Scientist: The target is a bacterial HD/PDEase domain-containing protein, with this sequence: MDFGCAAYCPYAEQCVGDLPPELLAQKEDLLKDRVAIEMKRYFKNDFKRIGHASRVARYAERIGKKEKGNPAVVLAAAYLHDIGIHEAENKHGSTAAEFQETEGPPIAKSILVKLGAKEELIDEVCDIIAHHHHPRSGDSINFKIVYDSDLLENLDEKQKKKPMATEKLRGIIAKSFLTESGREMANEVLLGT

The binder is a nanobody that starts as: QVQLVESGGGLVQAGGSLKVSCAASGRNSFPFLQAWFRQAPGKEREFVSGIRFSGKTKYADSVKGRFTISRDNTKNTVSLQMDSLKPEDTAVYYCAASRYSSKNDYEPENMDYWGQGTQVTVSS

Here is the predicted structure of the unmutated complex.
Amino acid sequence: MDFGCAAYCPYAEQCVGDLPPELLAQKEDLLKDRVAIEMKRYFKNDFKRIGHASRVARYAERIGKKEKGNPAVVLAAAYLHDIGIHEAENKHGSTAAEFQETEGPPIAKSILVKLGAKEELIDEVCDIIAHHHHPRSGDSINFKIVYDSDLLENLDEKQKKKPMATEKLRGIIAKSFLTESGREMANEVLLGT
Amino acid sequence: QVQLVESGGGLVQAGGSLKVSCAASGRNSFPFLQAWFRQAPGKEREFVSGIRFSGKTKYADSVKGRFTISRDNTKNTVSLQMDSLKPEDTAVYYCAASRYSSKNDYEPENMDYWGQGTQVTVSS
Repeated sequence: MDFGCAAYCPYAEQCVGDLPPELLAQKEDLLKDRVAIEMKRYFKNDFKRIGHASRVARYAERIGKKEKGNPAVVLAAAYLHDIGIHEAENKHGSTAAEFQETEGPPIAKSILVKLGAKEELIDEVCDIIAHHHHPRSGDSINFKIVYDSDLLENLDEKQKKKPMATEKLRGIIAKSFLTESGREMANEVLLGT
Repeated sequence: QVQLVESGGGLVQAGGSLKVSCAASGRNSFPFLQAWFRQAPGKEREFVSGIRFSGKTKYADSVKGRFTISRDNTKNTVSLQMDSLKPEDTAVYYCAASRYSSKNDYEPENMDYWGQGTQVTVSS
């Protein structure tokens, strides 16, 4: 017993499959908090980006619960979806979606590896980040949750600065959101219905 | 655009070893999913081995235990170490890559880039 985990495996990663369910759930909960911390460390004093990512994660938690997404994937992707913005600007002179989607995944992988995330989670989170502005026909529910959460936050920010006509906003909500729960939340948040 | 260039093919006797390598170059030359396919004369192209962005690997049953895929991110290369080669491994080996990874999807139509191929010939 001690021989397999304590003596040869001081890092718990290989032993995670043998842990009681309560300990596994706690480790997964801690992952989202640690991802948020690493996102904040990466952005340093860019409080606009930190705030945006945090608000997107809160929407993603709410939408994801209703859509039965995987919370570990959804929240990690939400916190990290814009992690490539600084590198896009530094390397390409532009924060255009293509450059963000190119630069974000390696940074997200580095963070998730540091935190001991499972390979399957790393792959899925990085795939979401790599496409987060360009939905595909075969996207997972986890991708759709993050996409809708980001869209909702972006629209909410725009409405506070320069409100658009209600009918135009209603059209965007109907056409652009990928989940039913995302559309419902957008109606509630943006239109009060 | 990404360019993929294979190297390391050749002739070897059964039971021998070869290492084929694939170098990626060009704009956005950091592919998330990379794979080796092979095509023997008169046969369809078939999956051999793949490696995901996370480092997770997959192997066709026919090569499992004999082939090892690895990636060197500093050189932007993917290699396939082929041990215990058999005559039925004779084929043109193609490097392929997808810009974006998706779960367990090594279908040829999902590969965005293909190399020219390198011949591997295993004699009896």

How does it sit?

Colleague: Mostly with CDR2 against the target's helices. Numbering sequentially along each chain, binder F53 lies against target P105, P106, K109 and C126, while binder S54 hydrogen-bonds to target D123. Binder R52 and K56 form salt bridges with target D123 and E120, respectively. In CDR1, binder F30 rests on target P106. All structures and effects here are computed predictions, not measurements.

Scientist: Taking that as the baseline, does N28H/F30Y in CDR1 improve complementarity with the target?

Colleague: Yes, predicted binding improves, and this mutant becomes the baseline. Binder N28 has no stable contact, whereas histidine reaches target F99 and T102. Y30 only grazes target P106. The histidine ring may supply useful packing, but the mutations come together, so neither can take the credit.

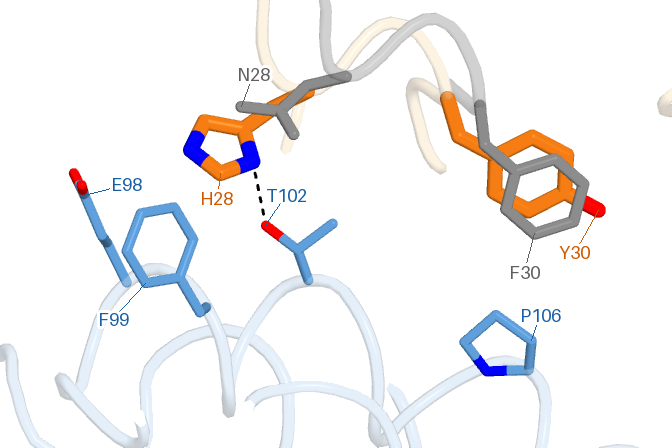
N28H/F30Y near target F99, T102 and P106, with old side chains gray, new ones orange and target residues blue. Throughout, dashed lines are the polar contacts of just the one model drawn; the text goes by what most predictions agree on, which may be fewer bonds.

Scientist: What does R99S/S102Y in CDR3 do to affinity?

Colleague: It raises predicted affinity, so both mutations are kept. Binder position 99 makes only glancing contacts either way. Binder S102 has a backbone hydrogen bond to target D127, while tyrosine spreads across target D123, E124, D127 and S140, hydrogen-bonding to S140. That broader coverage plausibly outweighs the contacts that binder F32 and Y100 lose as the pose shifts.

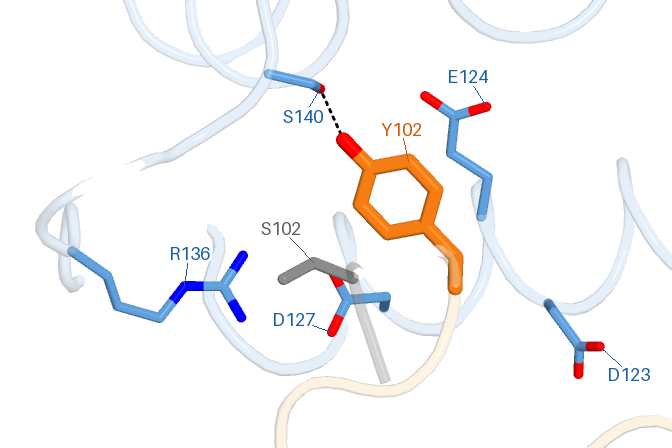
S102Y beside target D123, E124, D127, R136 and S140.

Scientist: Does R52G/Y102N strengthen binding?

Colleague: No, predicted binding gets far weaker, with no reliable placement on the target, so the baseline stays. Glycine removes the CDR2 side chain lying against target D123, and asparagine removes the ring covering target E124 and D127. Either loss could be responsible.

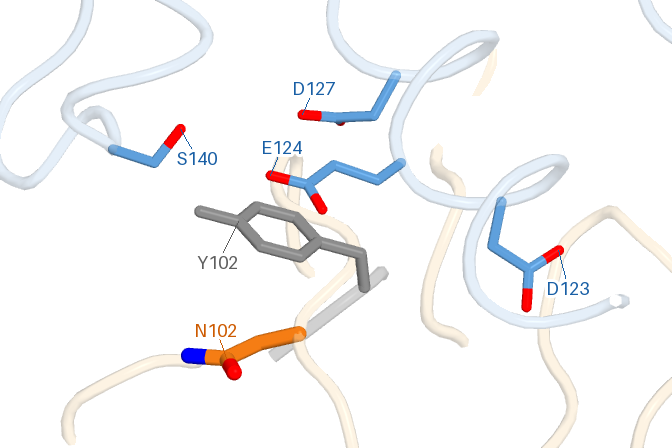
Y102N with target D123, E124, D127 and S140.

Scientist: Does Y30R/F53L improve the fit?

Colleague: No, modelled binding worsens sharply, and the pose is uncertain. In the baseline, binder Y30 and F53 both meet target P106. Flat aromatic rings suit proline surfaces, which branched leucine may cover less well, and arginine adds positive charge in the neighbourhood of target K109. Neither mutation is kept.

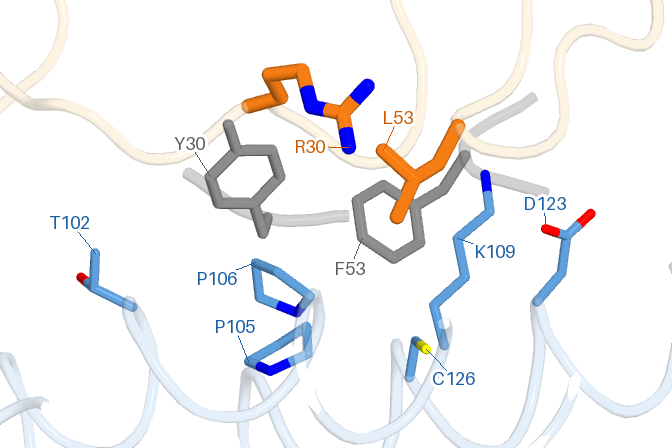
Y30R/F53L around target T102, P105, P106, K109 and C126.

Scientist: What is the effect of F53Y/Y102H on affinity?

Colleague: It greatly reduces predicted affinity, leaving no trustworthy pose, and the baseline holds. Both binder positions stay aromatic, so that alone is not enough. The added hydroxyl may be awkward against target P105 and C126, or the smaller histidine may not span target D123 to S140.

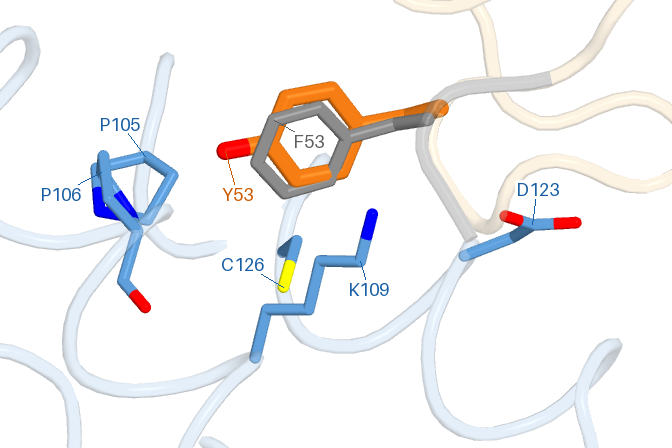
F53Y with target P105, P106, K109, D123 and C126.

Scientist: Does G55D/S101A make the binder hold more tightly?

Colleague: Yes, it strengthens predicted binding and becomes the baseline. In CDR2, G55 only brushes target E119, but aspartate forms a salt bridge with target K109. In CDR3, S101 skims target D127, while alanine nestles against D123 and D127 and makes a backbone hydrogen bond to D127. Charge pairing and closer packing could each contribute.

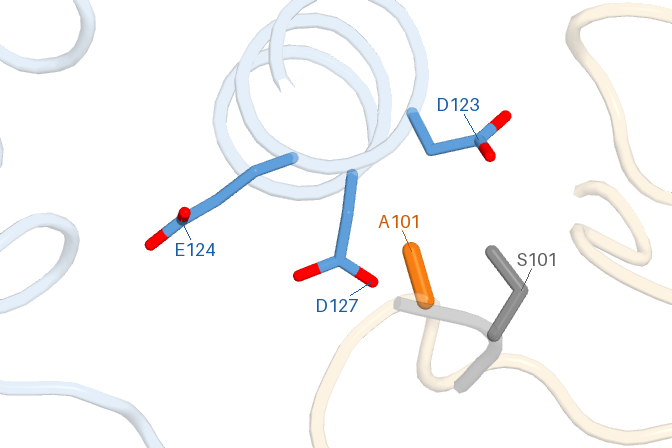
S101A next to target D123, E124 and D127.

Scientist: Does F32P/S98T improve complementarity?

Colleague: No, computed binding worsens, so both are dropped. Binder F32, in CDR1, spans target P105, C126, D127, A130 and H131, and proline retains only D127. Binder F53 also slips off target P106 and K109, though binder R27 gains a hydrogen bond to target H134. CDR3 position 98 has no lasting contact either way, making the lost ring the likelier cause.

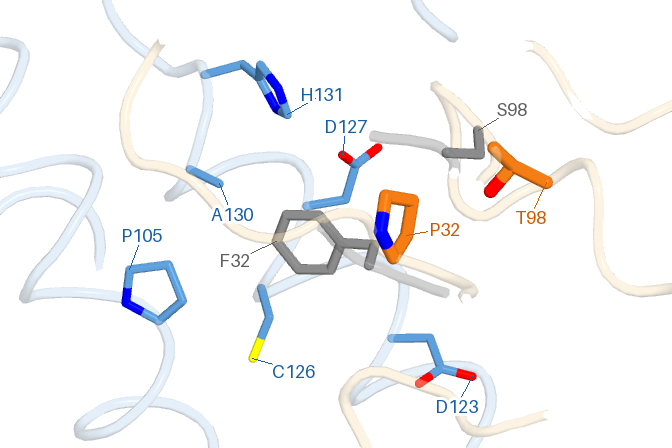
F32P/S98T with target P105, C126, D127, A130 and H131.

Scientist: What does F32H alone do to affinity?

Colleague: It reduces predicted affinity, and the baseline keeps F32. Histidine touches target C126 and D127 and hydrogen-bonds to D127, but gives up P105, A130 and H131. Binder A101 and Y102 also lose contacts with target D127. Despite a salt bridge gained between binder R52 and target D123, this partly nonpolar patch seems to prefer the hydrophobic ring.

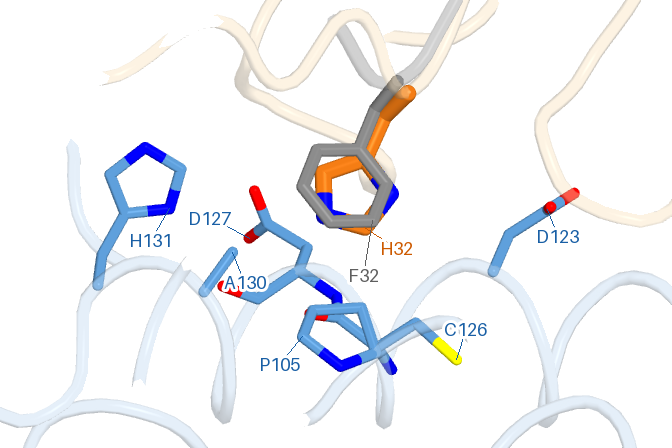
F32H among target P105, C126, D127, A130 and H131.

Scientist: Does S54Y/A101I strengthen binding?

Colleague: No, binding is expected to be far weaker, and no dependable pose emerges, so the baseline stands. Binder S54 fits against target E119 and I122, hydrogen-bonding to D123 through both backbone and side chain. Binder A101 sits close to target D123 and D127. Larger side chains may crowd either spot.

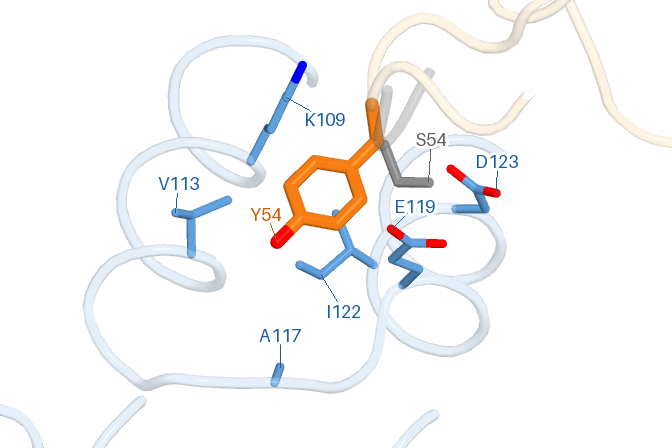
S54Y near target K109, E119, I122 and D123.

Scientist: Does Y100S in CDR3 give a better fit?

Colleague: Yes, predicted binding improves, and this is the new baseline. Binder Y100 leans on target R136, whereas serine only grazes R136 and D127, and binder A101 loses its packing against target D127. The contacts don't explain the gain, though the tyrosine is evidently dispensable in the prediction.

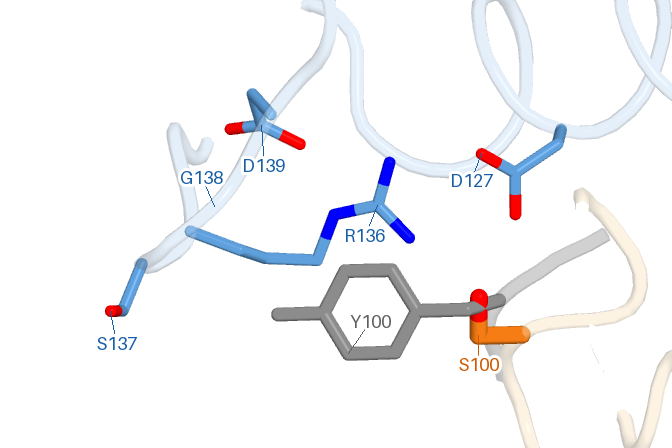
Y100S beside target D127 and R136 through D139.

Scientist: How does F53Q/Y102V change affinity?

Colleague: It cuts predicted affinity heavily, with no convincing pose, so neither is adopted. Glutamine puts a polar amide where binder F53 covers the target's prolines and C126. Valine has much less reach than binder Y102, which now lies across target E124, D127 and S140. Both changes probably sacrifice packing.

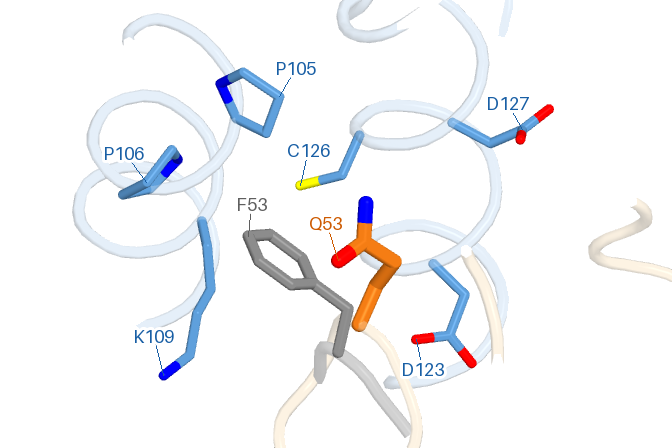
F53Q with target P105, P106, K109 and C126.

Scientist: Does F53Y/Y102D strengthen binding to the target?

Colleague: No, modelled binding is much weaker, and the baseline is unchanged. The pose shifts, with binder Y53 leaving the target's prolines and K109 for D123, C126 and D127. Binder F32 loses target P105, C126 and A130, and binder D102 merely brushes target G138. Aspartate may be repelled by the acidic patch that tyrosine covers, but the hydroxyl at 53 could also drive the shift.

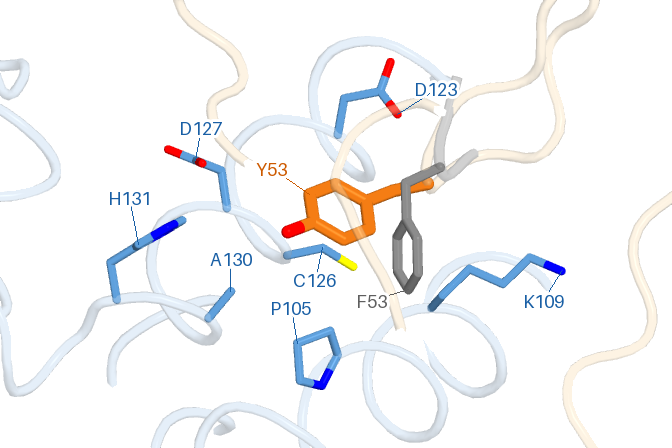
F53Y amid target P105, K109, D123, C126 and D127.

Scientist: Does S54Y/Y102V improve complementarity?

Colleague: No, predicted binding is far worse, so the baseline remains. Binder Y54 touches target K109, E119 and I122 but lacks serine's hydrogen bonds to D123, and neighbouring F53 loses target P106. Binder V102 retains target E124 and D127 but falls short of S140. Extra bulk at 54 seems a poor trade for those bonds, although valine may share the blame.

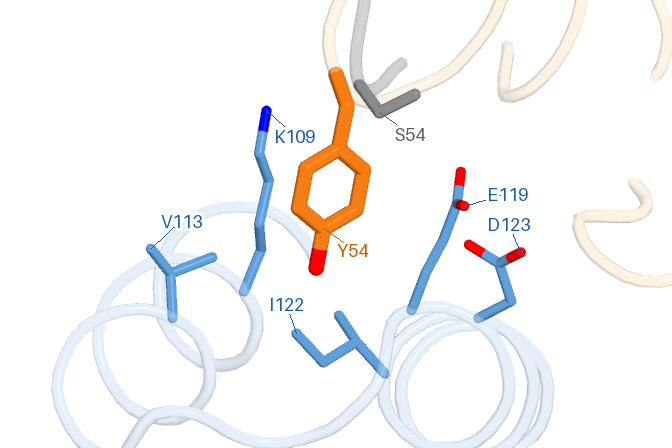
S54Y near target K109, E119, I122 and D123, with the old binder laid onto the new pose.

Scientist: What does E107K in CDR3 do to affinity?

Colleague: It leaves predicted affinity about the same, and the baseline keeps E107. Neither side chain makes a persistent contact with the target, which probably explains why reversing the charge matters so little.

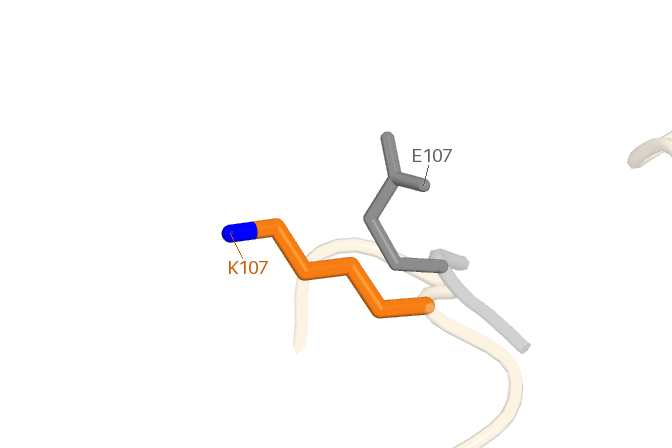
E107K, with no target residue close enough to be drawn.

Scientist: Does S54R/Y102R strengthen binding?

Colleague: No, computed binding gets far weaker and the placement is unreliable, so both are discarded. Arginine might seem suited to target D123, E124 and D127. However, it may be too long for the snug site of binder S54, and at 102 it swaps a flat ring for a flexible chain.

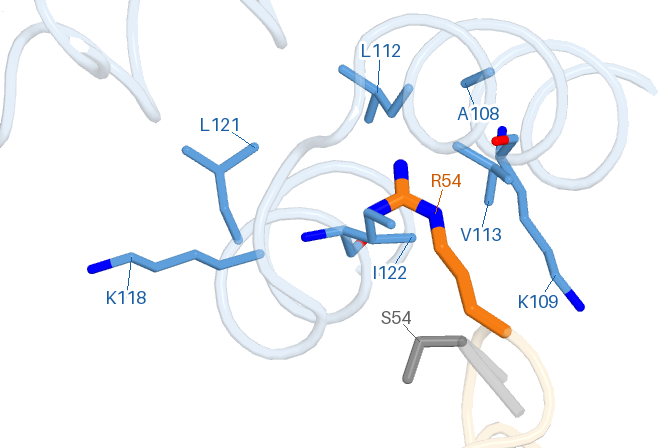
S54R near target K109, L112, V113 and I122, with the mutant laid onto the baseline's pose.

Scientist: Does S99R/Y102D improve the match with the target?

Colleague: No, predicted binding worsens greatly, and the baseline stays. The restored binder R99 only skims target D127, much as serine does. Binder D102 keeps no stable contact, and binder F32 loses target H131. Replacing a ring with a negative charge beside target E124 and D127 is the likelier problem.

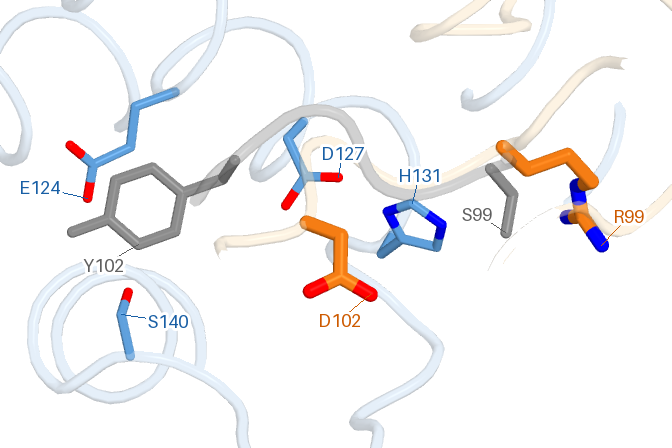
S99R/Y102D with target E124, D127, H131 and S140.

Scientist: What does Y102R by itself do to affinity?

Colleague: It lowers predicted affinity, so Y102 stays. Arginine leaves target E124, D127 and S140 for the target's loop, forming a salt bridge with D139 and a hydrogen bond to the S137 backbone. It also lies against the like-charged target R136, and binder F32 loses target H131. The new polar bonds apparently cannot replace tyrosine's packing.

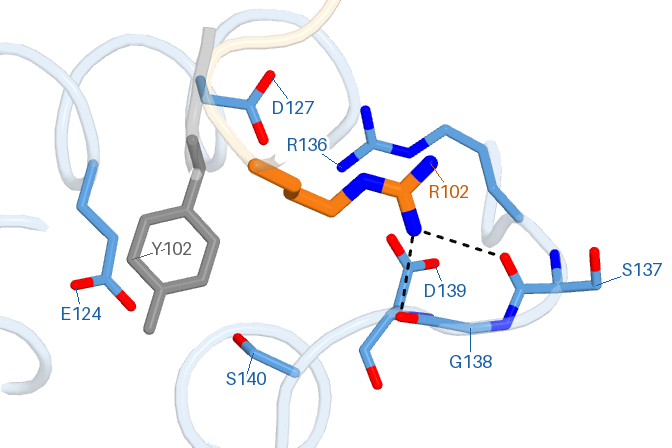
Y102R with target E124, D127 and R136 through S140.

Scientist: Does S54Y/D55T strengthen binding?

Colleague: No, predicted binding is far weaker, with no credible pose, and the baseline is retained. Tyrosine removes the serine hydroxyl that bonds to target D123, and neutral threonine cannot form aspartate's salt bridge with target K109. Every mutant enlarging binder S54 fares badly, though each carries another mutation too.

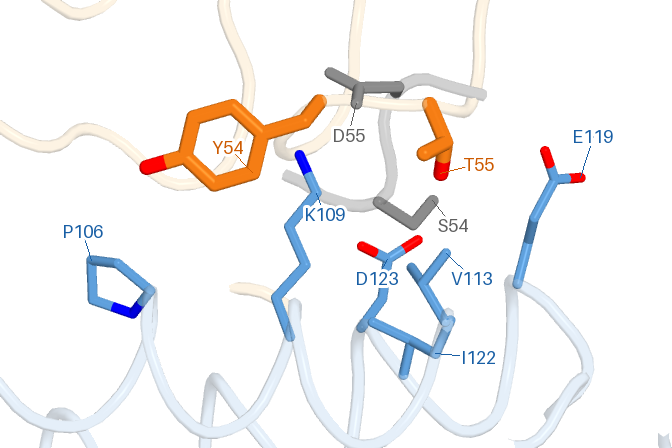
S54Y/D55T near target K109, E119, I122 and D123, with the mutant laid onto the baseline's pose.

Scientist: Which design is best overall?

Colleague: The one carrying N28H/F30Y/G55D/R99S/Y100S/S101A/S102Y. Its predicted binding is far better than the start's, with moderate confidence in the interface. Its sequence is: QVQLVESGGGLVQAGGSLKVSCAASGRHSYPFLQAWFRQAPGKEREFVSGIRFSDKTKYADSVKGRFTISRDNTKNTVSLQMDSLKPEDTAVYYCAASSSAYKNDYEPENMDYWGQGTQVTVSS

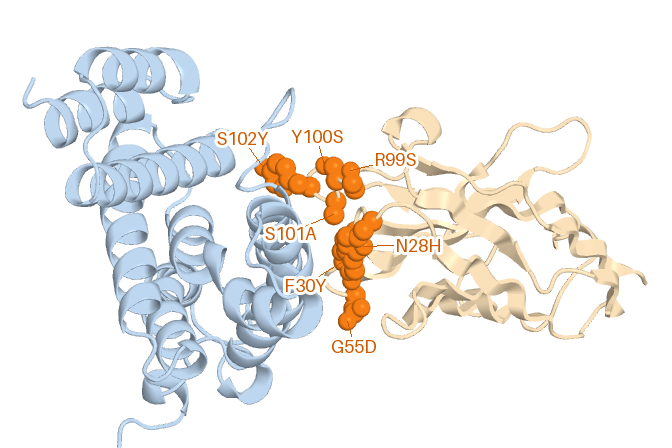
The final complex, with the target pale blue, the binder pale orange and side chains that differ from the start as orange spheres.

Scientist: So what does this target want from a binder?

Colleague: The predictions favor aromatic rings laid over its helices. Binder F32 covers target P105, C126, A130 and H131, binder F53 covers P105, P106, K109 and C126, and binder Y102 covers E124, D127 and S140. Single mutations support the choices at 32 and 102, while the case for F53 rests on paired ones.

Around those rings, they favor a small hydrogen-bonding serine at binder 54 facing target D123, with binder R52 alongside, and complementary charges, with binder D55 against target K109 and binder K56 against target E120. Small residues suit binder 99 to 101.

They argue against bulk at binder 54, smaller or more polar replacements for the rings, and negative charge at binder 102. A new hydrogen bond or salt bridge appears not to pay here when it costs the packing of one of those rings.